Interviewer: How does the starting nanobody sit on its target, a bacterial nuclear transport factor 2 family protein?

The target sequence is MTRAEQVGLAWEKAYMRGDYSSIEELLHPDYICFDHRMGMEVDFEAEKSLVKTVSQFLTLSTLKILYENDDVMVGLVFSKYKEVPPRFMASMITGHFKDGKLFRNEIVREVLDYDPAETRDWNWEDYE

The starting nanobody is EVQLVESGGGLVQAGGSLRLSCVASGIVSSSPYMAWYRQPPGNERDWVATIIRDKAFYADSVKGRFTVSRDNAKNTLYLQMNSLEPEDTATYYCWDFWEDIWGQGTLVTVSS

Modelled complex:
């Protein structure tokens, strides 16, 4: 399992199970997340609070690792929000490593006007 | 077409209070995910507060002094600002997460 795959699984545990222990072990002390849709730069404690709130109202797909090396990772993840009707997002996530730890995440998000599961080999029920 | 319109800004003395309103117009309900930002004169836009359904999150600089709230029947987001300080002087903007749209802003000036 690659470092990028470990990061993806660690965030999945946080969002879907409320278990932050794995991601906490992978983060650099100076970790910052920047969300380009919201224009927000947050530390881990703020990010954890946001995740705890939104995880009640969304389901995440698996983070698909598109590229990785010793310095960076790039992944694509989809989310389904429990709105009426449901809302869908695609998120491209760039992770930057320092001293073998994740020290910066940058997230680009886009609202989708279609259900991304309809064109893929997985279903949202696989992640619930 | 959805538009956001802020109001309630003005001149207030330090220690005072103001309540800002953000009304969604164009006959679309406000999304449950909205935020307030502010831009001090000559500076970049800063995050102030976010509301996600019934949960609110605040920047450290305003925590305990500002409260975000919402009236779904009126499609209105509010920002109650108490114990205002000169450093709170800025143009305040509301923002909708799902539509990624901004209001035009309302100016708040806090005199010492």
């Amino acid at each position: 399992m690659t470092r990028a795959e470990q990061v993806g699984l660690a965030w999945e545990k946080a969002y879907m199970r409320g278990d932050y222990s794995s991601i906490e072990e992978l983060l650099h002390p100076d970790y910052i997340c920047f969300d380009h849709r919201m224009g927000m730069e947050v530390d881990f404690e703020a990010e954890k609070s946001l995740v705890k709130t939104v995880s009640q109202f969304l389901t995440l797909s698996t983070l698909k690792i598109l590229y990785e090396n010793d310095d960076v990772m790039v992944g694509l993840v989809f989310s389904k929000y429990k709105e009426v009707p449901p809302r869908f997002m695609a998120s491209m996530i760039t992770g930057h490593f320092k001293d073998g730890k994740l020290f910066r995440n940058e997230i680009v998000r886009e609202v989708l006007d279609y259900d991304p599961a309809e064109t893929r080999d997985w279903n949202w029920e696989d992640y619930e | 077409e959805v538009q956001l319109v802020e109001s309630g800004g003005g001149l207030v003395q330090a220690g005072g209070s103001l309540r800002l309103s953000c009304v969604a117009s164009g006959i679309v309900s406000s999304s449950p995910y909205m935020a307030w930002y502010r831009q001090p004169p000559g500076n970049e836009r800063d995050w102030v507060a976010t509301i996600i359904r019934d949960k609110a999150f605040y920047a450290d600089s305003v925590k305990g002094r500002f409260t975000v709230s919402r009236d779904n029947a009126k499609n209105t987001l509010y920002l109650q600002m108490n114990s205002l300080e000169p450093e709170d002087t800025a143009t305040y903007y509301c923002w909708d997460f799902w539509e990624d749209i901004w209001g035009q802003g309302t100016l708040v000036t806090v005199s010492s």

Designer: All structures and changes in binding here are computed, not measured, and numbering is sequential along each chain. In CDR3, Trp95 and Phe97 lie against target Arg37 and Met38, while Trp98 reaches target Tyr81 and Arg87. CDR2 covers a target helix around Thr53. Tyr33 of CDR1 and Arg53 of CDR2 engage target Glu83, and framework Tyr37 and Trp47 meet the target loop carrying Met38 and Met40. This design is the incumbent, the basis for each variant until one improves on it.

Interviewer: What does Y33R do in CDR1?

Designer: It is predicted to weaken binding sharply. Tyr33 rests on target Tyr81 and hydrogen-bonds to target Glu83. Arginine might complement that glutamate, but probably replaces the ring's packing poorly. The variant has no reliable pose to confirm this.

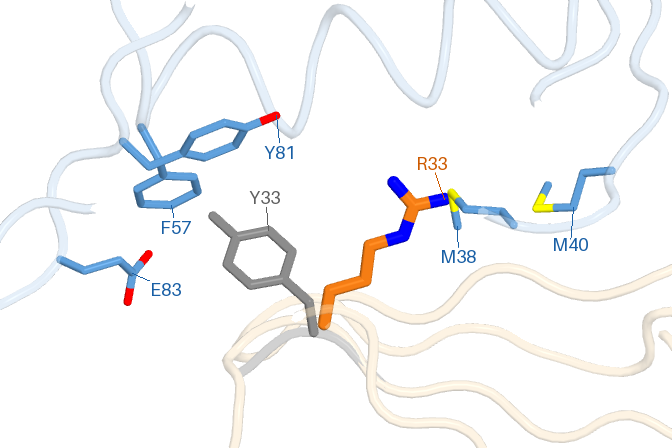
Y33R overlaid on the incumbent's pose, with the old side chain gray, the new one orange, and target residues including Tyr81 and Glu83 blue. Only one of the repeated predictions is pictured each time, with dashes for its possible hydrogen bonds; some don't hold up in repeat predictions, and the text doesn't count them.

Interviewer: How about K55L and F57S in CDR2, with W98E in CDR3?

Designer: Predicted binding is far weaker. Binder Lys55 and Phe57 normally lean on the target helix at Thr53, and Trp98 lies against target Tyr81, Arg87, Met89 and Val111. Removing two aromatic side chains plausibly costs packing, though the new contacts are uncertain and the effects cannot be separated.

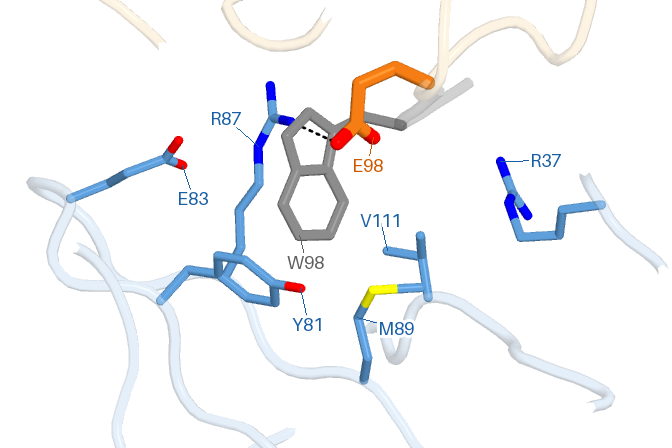
W98E beside target Arg37, Tyr81, Arg87, Met89 and Val111.

Interviewer: And Y33K with D100N?

Designer: That pair is also expected to weaken binding greatly. Lysine lacks the ring that meets target Tyr81, while the CDR3 substitution neutralizes an aspartate that only grazes target Arg37. Losing Tyr33 would fit the Y33R result, but this variant neither isolates that loss nor settles into a dependable pose.

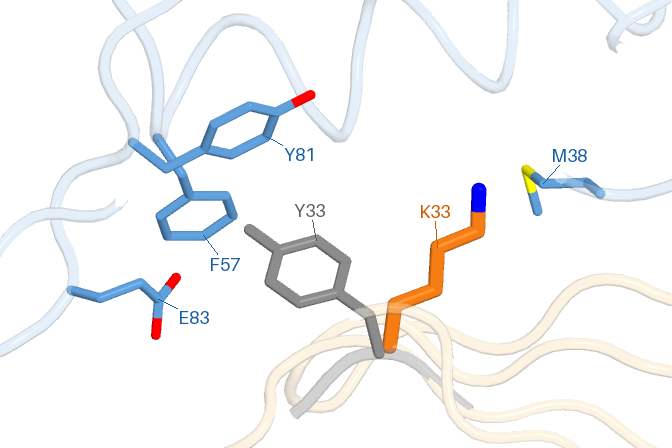
Y33K overlaid on the incumbent's pose near target Tyr81 and Glu83.

Interviewer: What happens with F57Y and F97L?

Designer: Modelled binding falls steeply. Binder Phe57 sits against target Ser49, Leu50 and Thr53, and binder Phe97 against target Arg37, Met38 and Met89. An added hydroxyl needs room and a partner, and branched leucine fills space differently from a flat ring. Either could matter, and the variant cannot be placed with confidence.

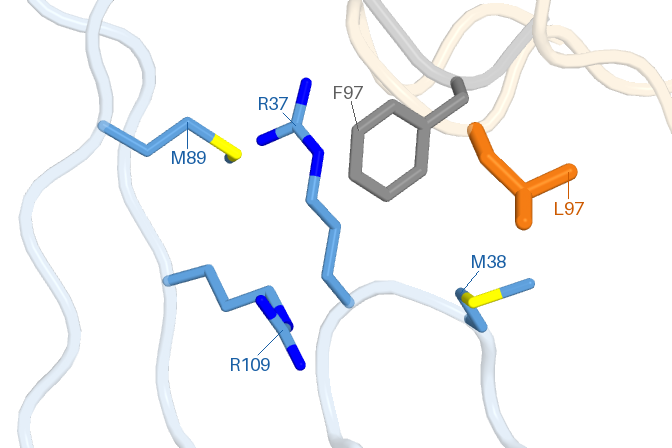
F97L superimposed on the incumbent's pose among target Arg37, Met38, Met89 and Arg109.

Interviewer: What about F57R alone?

Designer: It is predicted to weaken binding by a wide margin. A long, charged side chain replaces the ring beside target Leu50 and Thr53. No clear pose emerges, but I infer that this uncharged patch of helix accommodates arginine poorly.

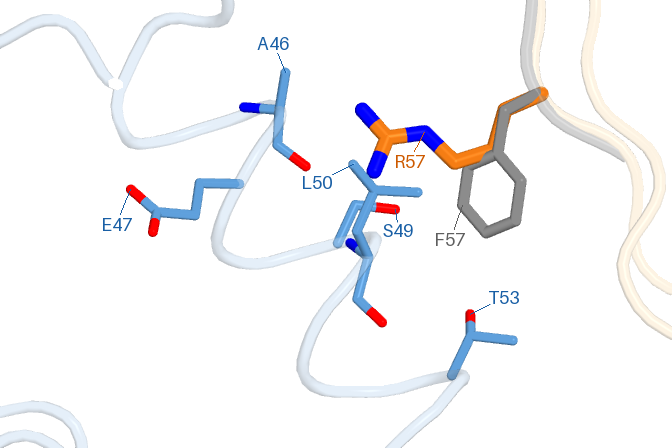
Binder F57R overlaid on the incumbent's pose by target Ser49, Leu50 and Thr53.

Interviewer: How do Y33D, T50Y and F97L fare together?

Designer: They give much weaker predicted binding. The rings facing target Tyr81 and Met89 both go, and the new aspartate could repel target Glu83. In CDR2, Thr50 only brushes target Met38 and Met40, where tyrosine might crowd. Without a trustworthy pose, these remain possibilities.

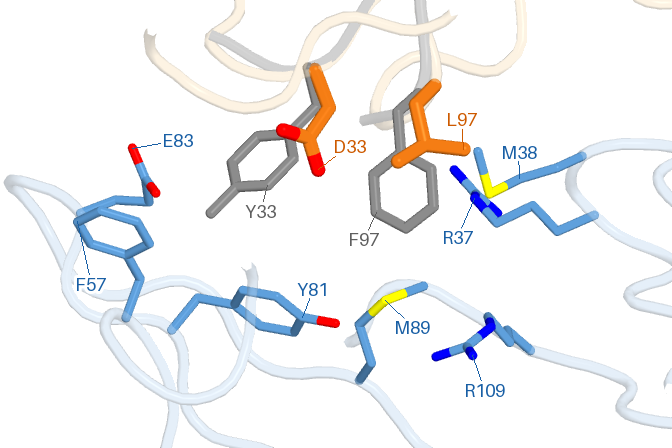
F97L and Y33D overlaid on the incumbent's pose, with target Arg37, Tyr81, Glu83 and Met89.

Interviewer: What does R53I do in CDR2?

Designer: A large loss of binding is predicted. Arg53 lies along target Phe57, hydrogen-bonds to the backbone of target Lys82 and forms a salt bridge with target Glu83. Isoleucine's placement is unresolved, but its side chain offers neither charge nor a hydrogen-bond donor, which probably explains the loss.

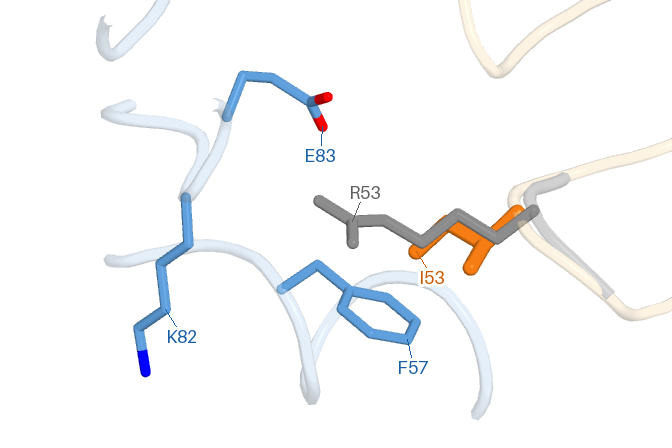
R53I superimposed on the incumbent's pose beside target Phe57, Lys82 and Glu83.

Interviewer: And F97Y in CDR3?

Designer: Predicted binding is essentially unchanged. Tyrosine keeps the backbone hydrogen bond to target Arg37 and the packing against target Arg37, Met38 and Met89. The hydroxyl seems tolerated without adding anything, so the incumbent keeps Phe97.

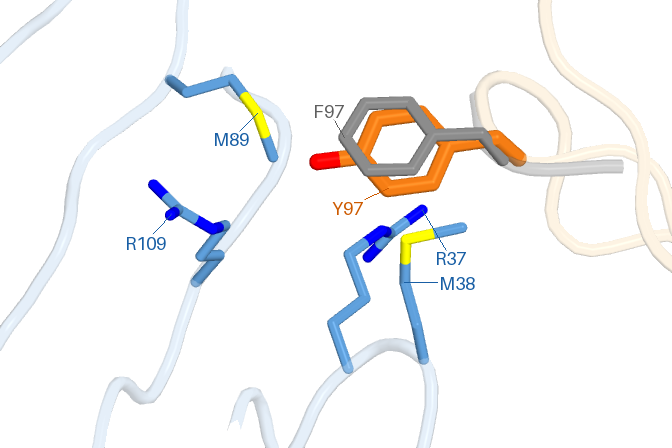
F97Y among target Arg37, Met38, Met89 and Arg109.

Interviewer: What comes of P32L in CDR1 with D100K in CDR3?

Designer: They are predicted to weaken binding severely. Pro32 hardly reaches target Glu83, and Asp100 is just as marginal at target Arg37, so those contacts do not explain it, and the new pose is uncertain. Replacing proline might reshape CDR1, or lysine might repel the arginine.

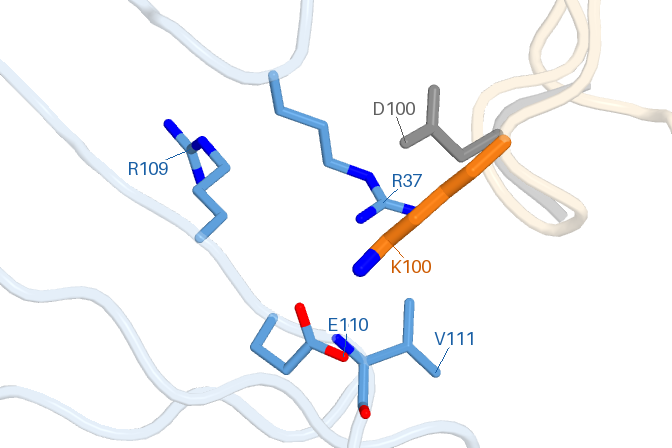
D100K overlaid on the incumbent's pose near target Arg37, Arg109, Glu110 and Val111.

Interviewer: How about I52K, F97Y and D100W?

Designer: Binding is computed to be far weaker. F97Y was neutral alone, which directs suspicion toward the others. Lysine puts a charge where Ile52 meets target Thr53 and Val54, and tryptophan adds bulk near target Arg37. There is no firm pose to help distinguish them.

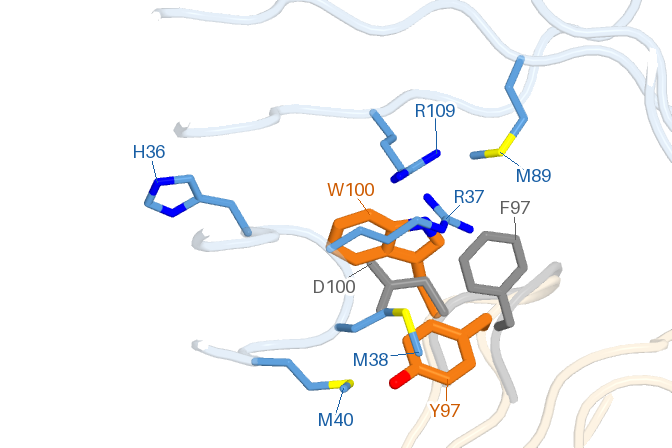
D100W and F97Y overlaid on the incumbent's pose around target Arg37, Met38 and Met89.

Interviewer: What does W98E do by itself?

Designer: It is enough to weaken predicted binding drastically. Tryptophan spreads across target Tyr81, Arg87, Met89 and Val111. Glutamate could in principle pair with that arginine, but no convincing pose results, suggesting that charge cannot replace the broad aromatic surface.

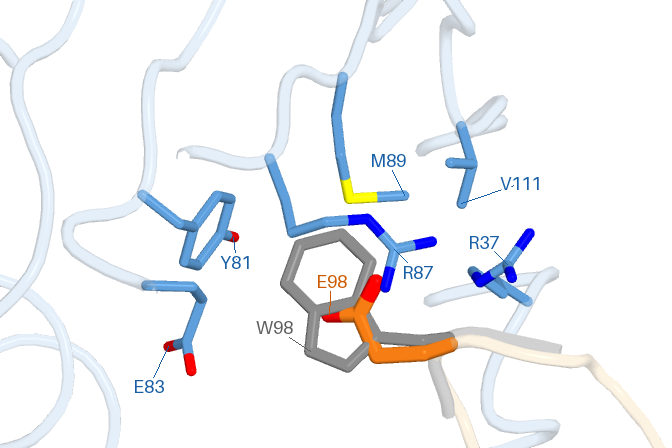
W98E superimposed on the incumbent's pose beside target Tyr81, Arg87, Met89 and Val111.

Interviewer: And I52Y by itself?

Designer: It is predicted to strengthen binding, and this variant becomes the incumbent. Ile52 touched target Thr53 and Val54. Tyrosine keeps Val54, reaches target Phe57 and hydrogen-bonds to target Glu83, so a ring with a polar tip seems to suit this spot. Elsewhere, binder Ser29 gains a hydrogen bond to target Arg87, and binder Ser30 bonds to target Glu83 and the Val84 backbone. In exchange, binder Tyr33 leaves target Tyr81, and binder Trp98 leaves target Met89 and Val111.

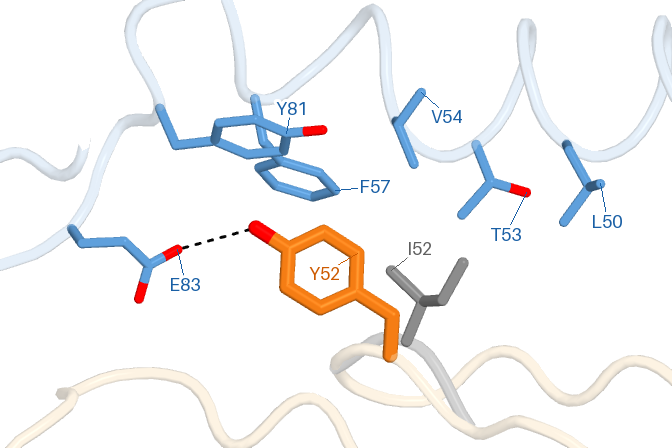
I52Y among target Thr53, Val54, Phe57 and Glu83.

Interviewer: With Tyr52 in place, what do K55Q and W95N do?

Designer: They weaken predicted binding, so neither is kept. Gln55 rests on target Phe57, whereas lysine met target Thr53. Asn95 has no lasting contact where tryptophan covered target Arg37 and Met38. The hydrogen bonds from binder Ser29 and Ser30 also disappear, and new packing, including binder Tyr52 against target Tyr81, apparently fails to compensate.

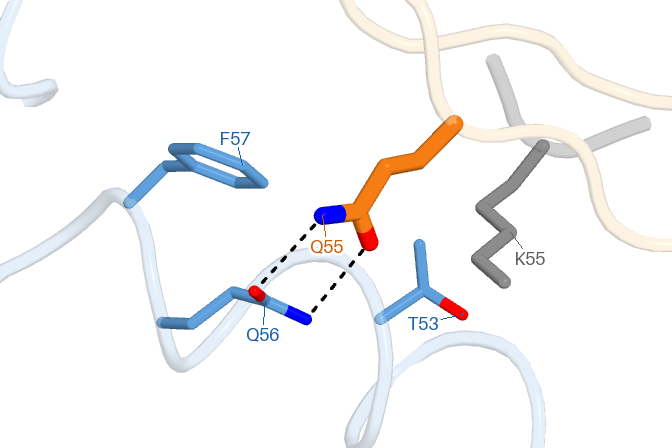
K55Q beside target Thr53, Gln56 and Phe57.

Interviewer: What about S29R with F57H?

Designer: The prediction is much weaker binding than the incumbent's. Arg29 loses serine's hydrogen bond to target Arg87, perhaps through charge repulsion, and neighbouring Ser30 lets go of target Glu83 and Val84. Binder His57 hydrogen-bonds to target Thr53 and touches target Lys52, but gives up phenylalanine's contact with target Ser49 and Leu50. Either substitution could be responsible.

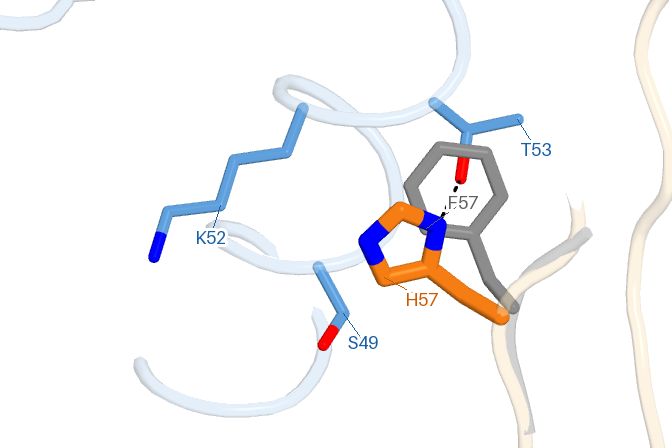
Binder F57H near target Ser49, Lys52 and Thr53, with the earlier binder overlaid on the new pose.

Interviewer: How do R53K, Y58H and D100N fare?

Designer: Together they are predicted to strengthen binding, and all three join Tyr52 in the incumbent. Lys53 keeps arginine's contacts with target Phe57 and the Lys82 backbone, though not the Glu83 salt bridge. Asn100 lies against target Arg37 and hydrogen-bonds to its backbone, where aspartate scarcely reached. Binder position 58 has no persistent contact before or after.

The pose also shifts. The hydrogen bonds from binder Ser29 and Ser30 go, while binder Tyr37, Trp47 and Thr50 gain packing against target Met40, Ser49 and Thr53, respectively. No single substitution can take the credit.

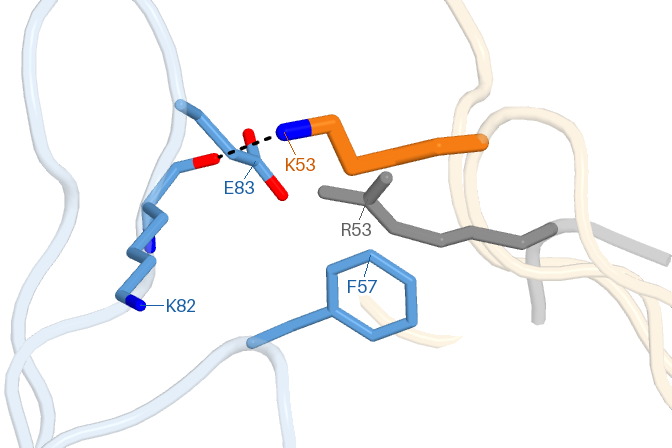
R53K beside target Phe57, Lys82 and Glu83.

Interviewer: What does K55Q do alone on this incumbent?

Designer: It leaves predicted binding about level, so Lys55 stays. Both side chains rest against target Phe57, which suggests that this contact does not need the positive charge.

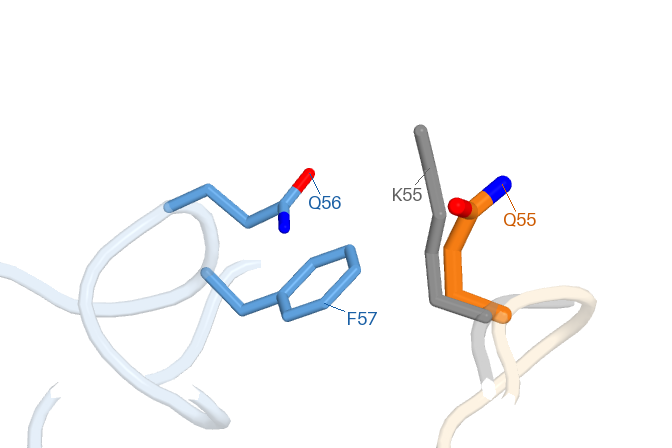
K55Q next to target Gln56 and Phe57.

Interviewer: And F57A with W95N?

Designer: This pair is predicted to strengthen binding and is carried forward. In the shifted pose, binder Phe57 lay against target Thr53 and Phe57; alanine touches target Ser49 instead. Asn95 gives up tryptophan's contact with target Met38, but framework Trp47 now packs against that methionine and framework Arg45 hydrogen-bonds to its backbone. Binder Tyr33 regains target Tyr81 as binder Phe97 loses it.

Removing bulk may let the framework settle against the target loop. W95N also appeared in a variant with weaker predicted binding, so any benefit may depend on its surroundings.

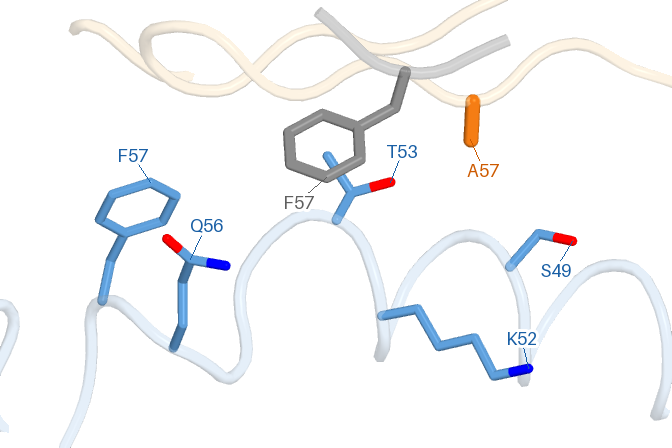
Binder F57A with target Ser49, Lys52, Thr53, Gln56 and Phe57.

Interviewer: Which design comes out best overall?

Designer: The one carrying I52Y, R53K, F57A, Y58H, W95N and D100N. It is predicted to bind far more strongly than the start, with a confidently modelled interface.

Its sequence is EVQLVESGGGLVQAGGSLRLSCVASGIVSSSPYMAWYRQPPGNERDWVATIYKDKAAHADSVKGRFTVSRDNAKNTLYLQMNSLEPEDTATYYCNDFWENIWGQGTLVTVSS

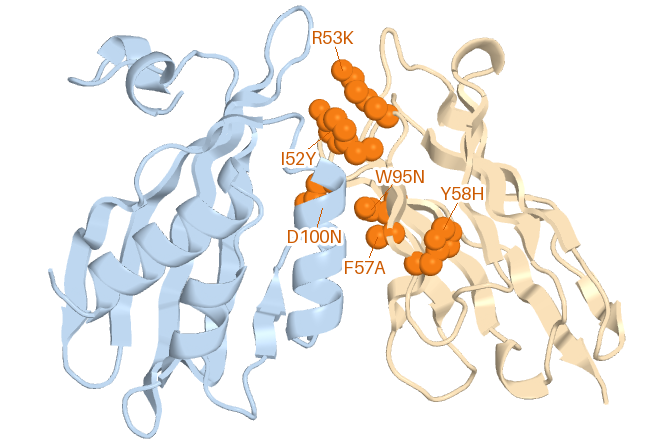
The whole final complex, with the target pale blue, the binder pale orange and side chains that differ from the start as orange spheres.

Interviewer: What does this target want from a binder?

Designer: The predictions favor aromatic packing with polar groups aimed at target Glu83. Binder Tyr33 and Tyr52 cover target Val54 and Tyr81, with Tyr52 hydrogen-bonding to that glutamate. Binder position 53 suits a long, positive side chain: in the final model, lysine lies along target Phe57 and does form the Glu83 salt bridge.

In CDR3, they favor phenylalanine or tyrosine at 97 and tryptophan at 98, whose backbones hydrogen-bond to target Arg37, with neutral Asn100 alongside. Framework Tyr37, Arg45 and Trp47 hold the target's Met38 loop. Binder position 55 accepts lysine or glutamine, and positions 57 and 95 can shrink together in the later pose.

They disfavor a charged residue at binder position 33, isoleucine at 53, arginine at 57 and glutamate at 98. Lysine at 52, leucine at 97, and lysine or tryptophan at 100 also warrant caution, though that evidence comes only from combined substitutions.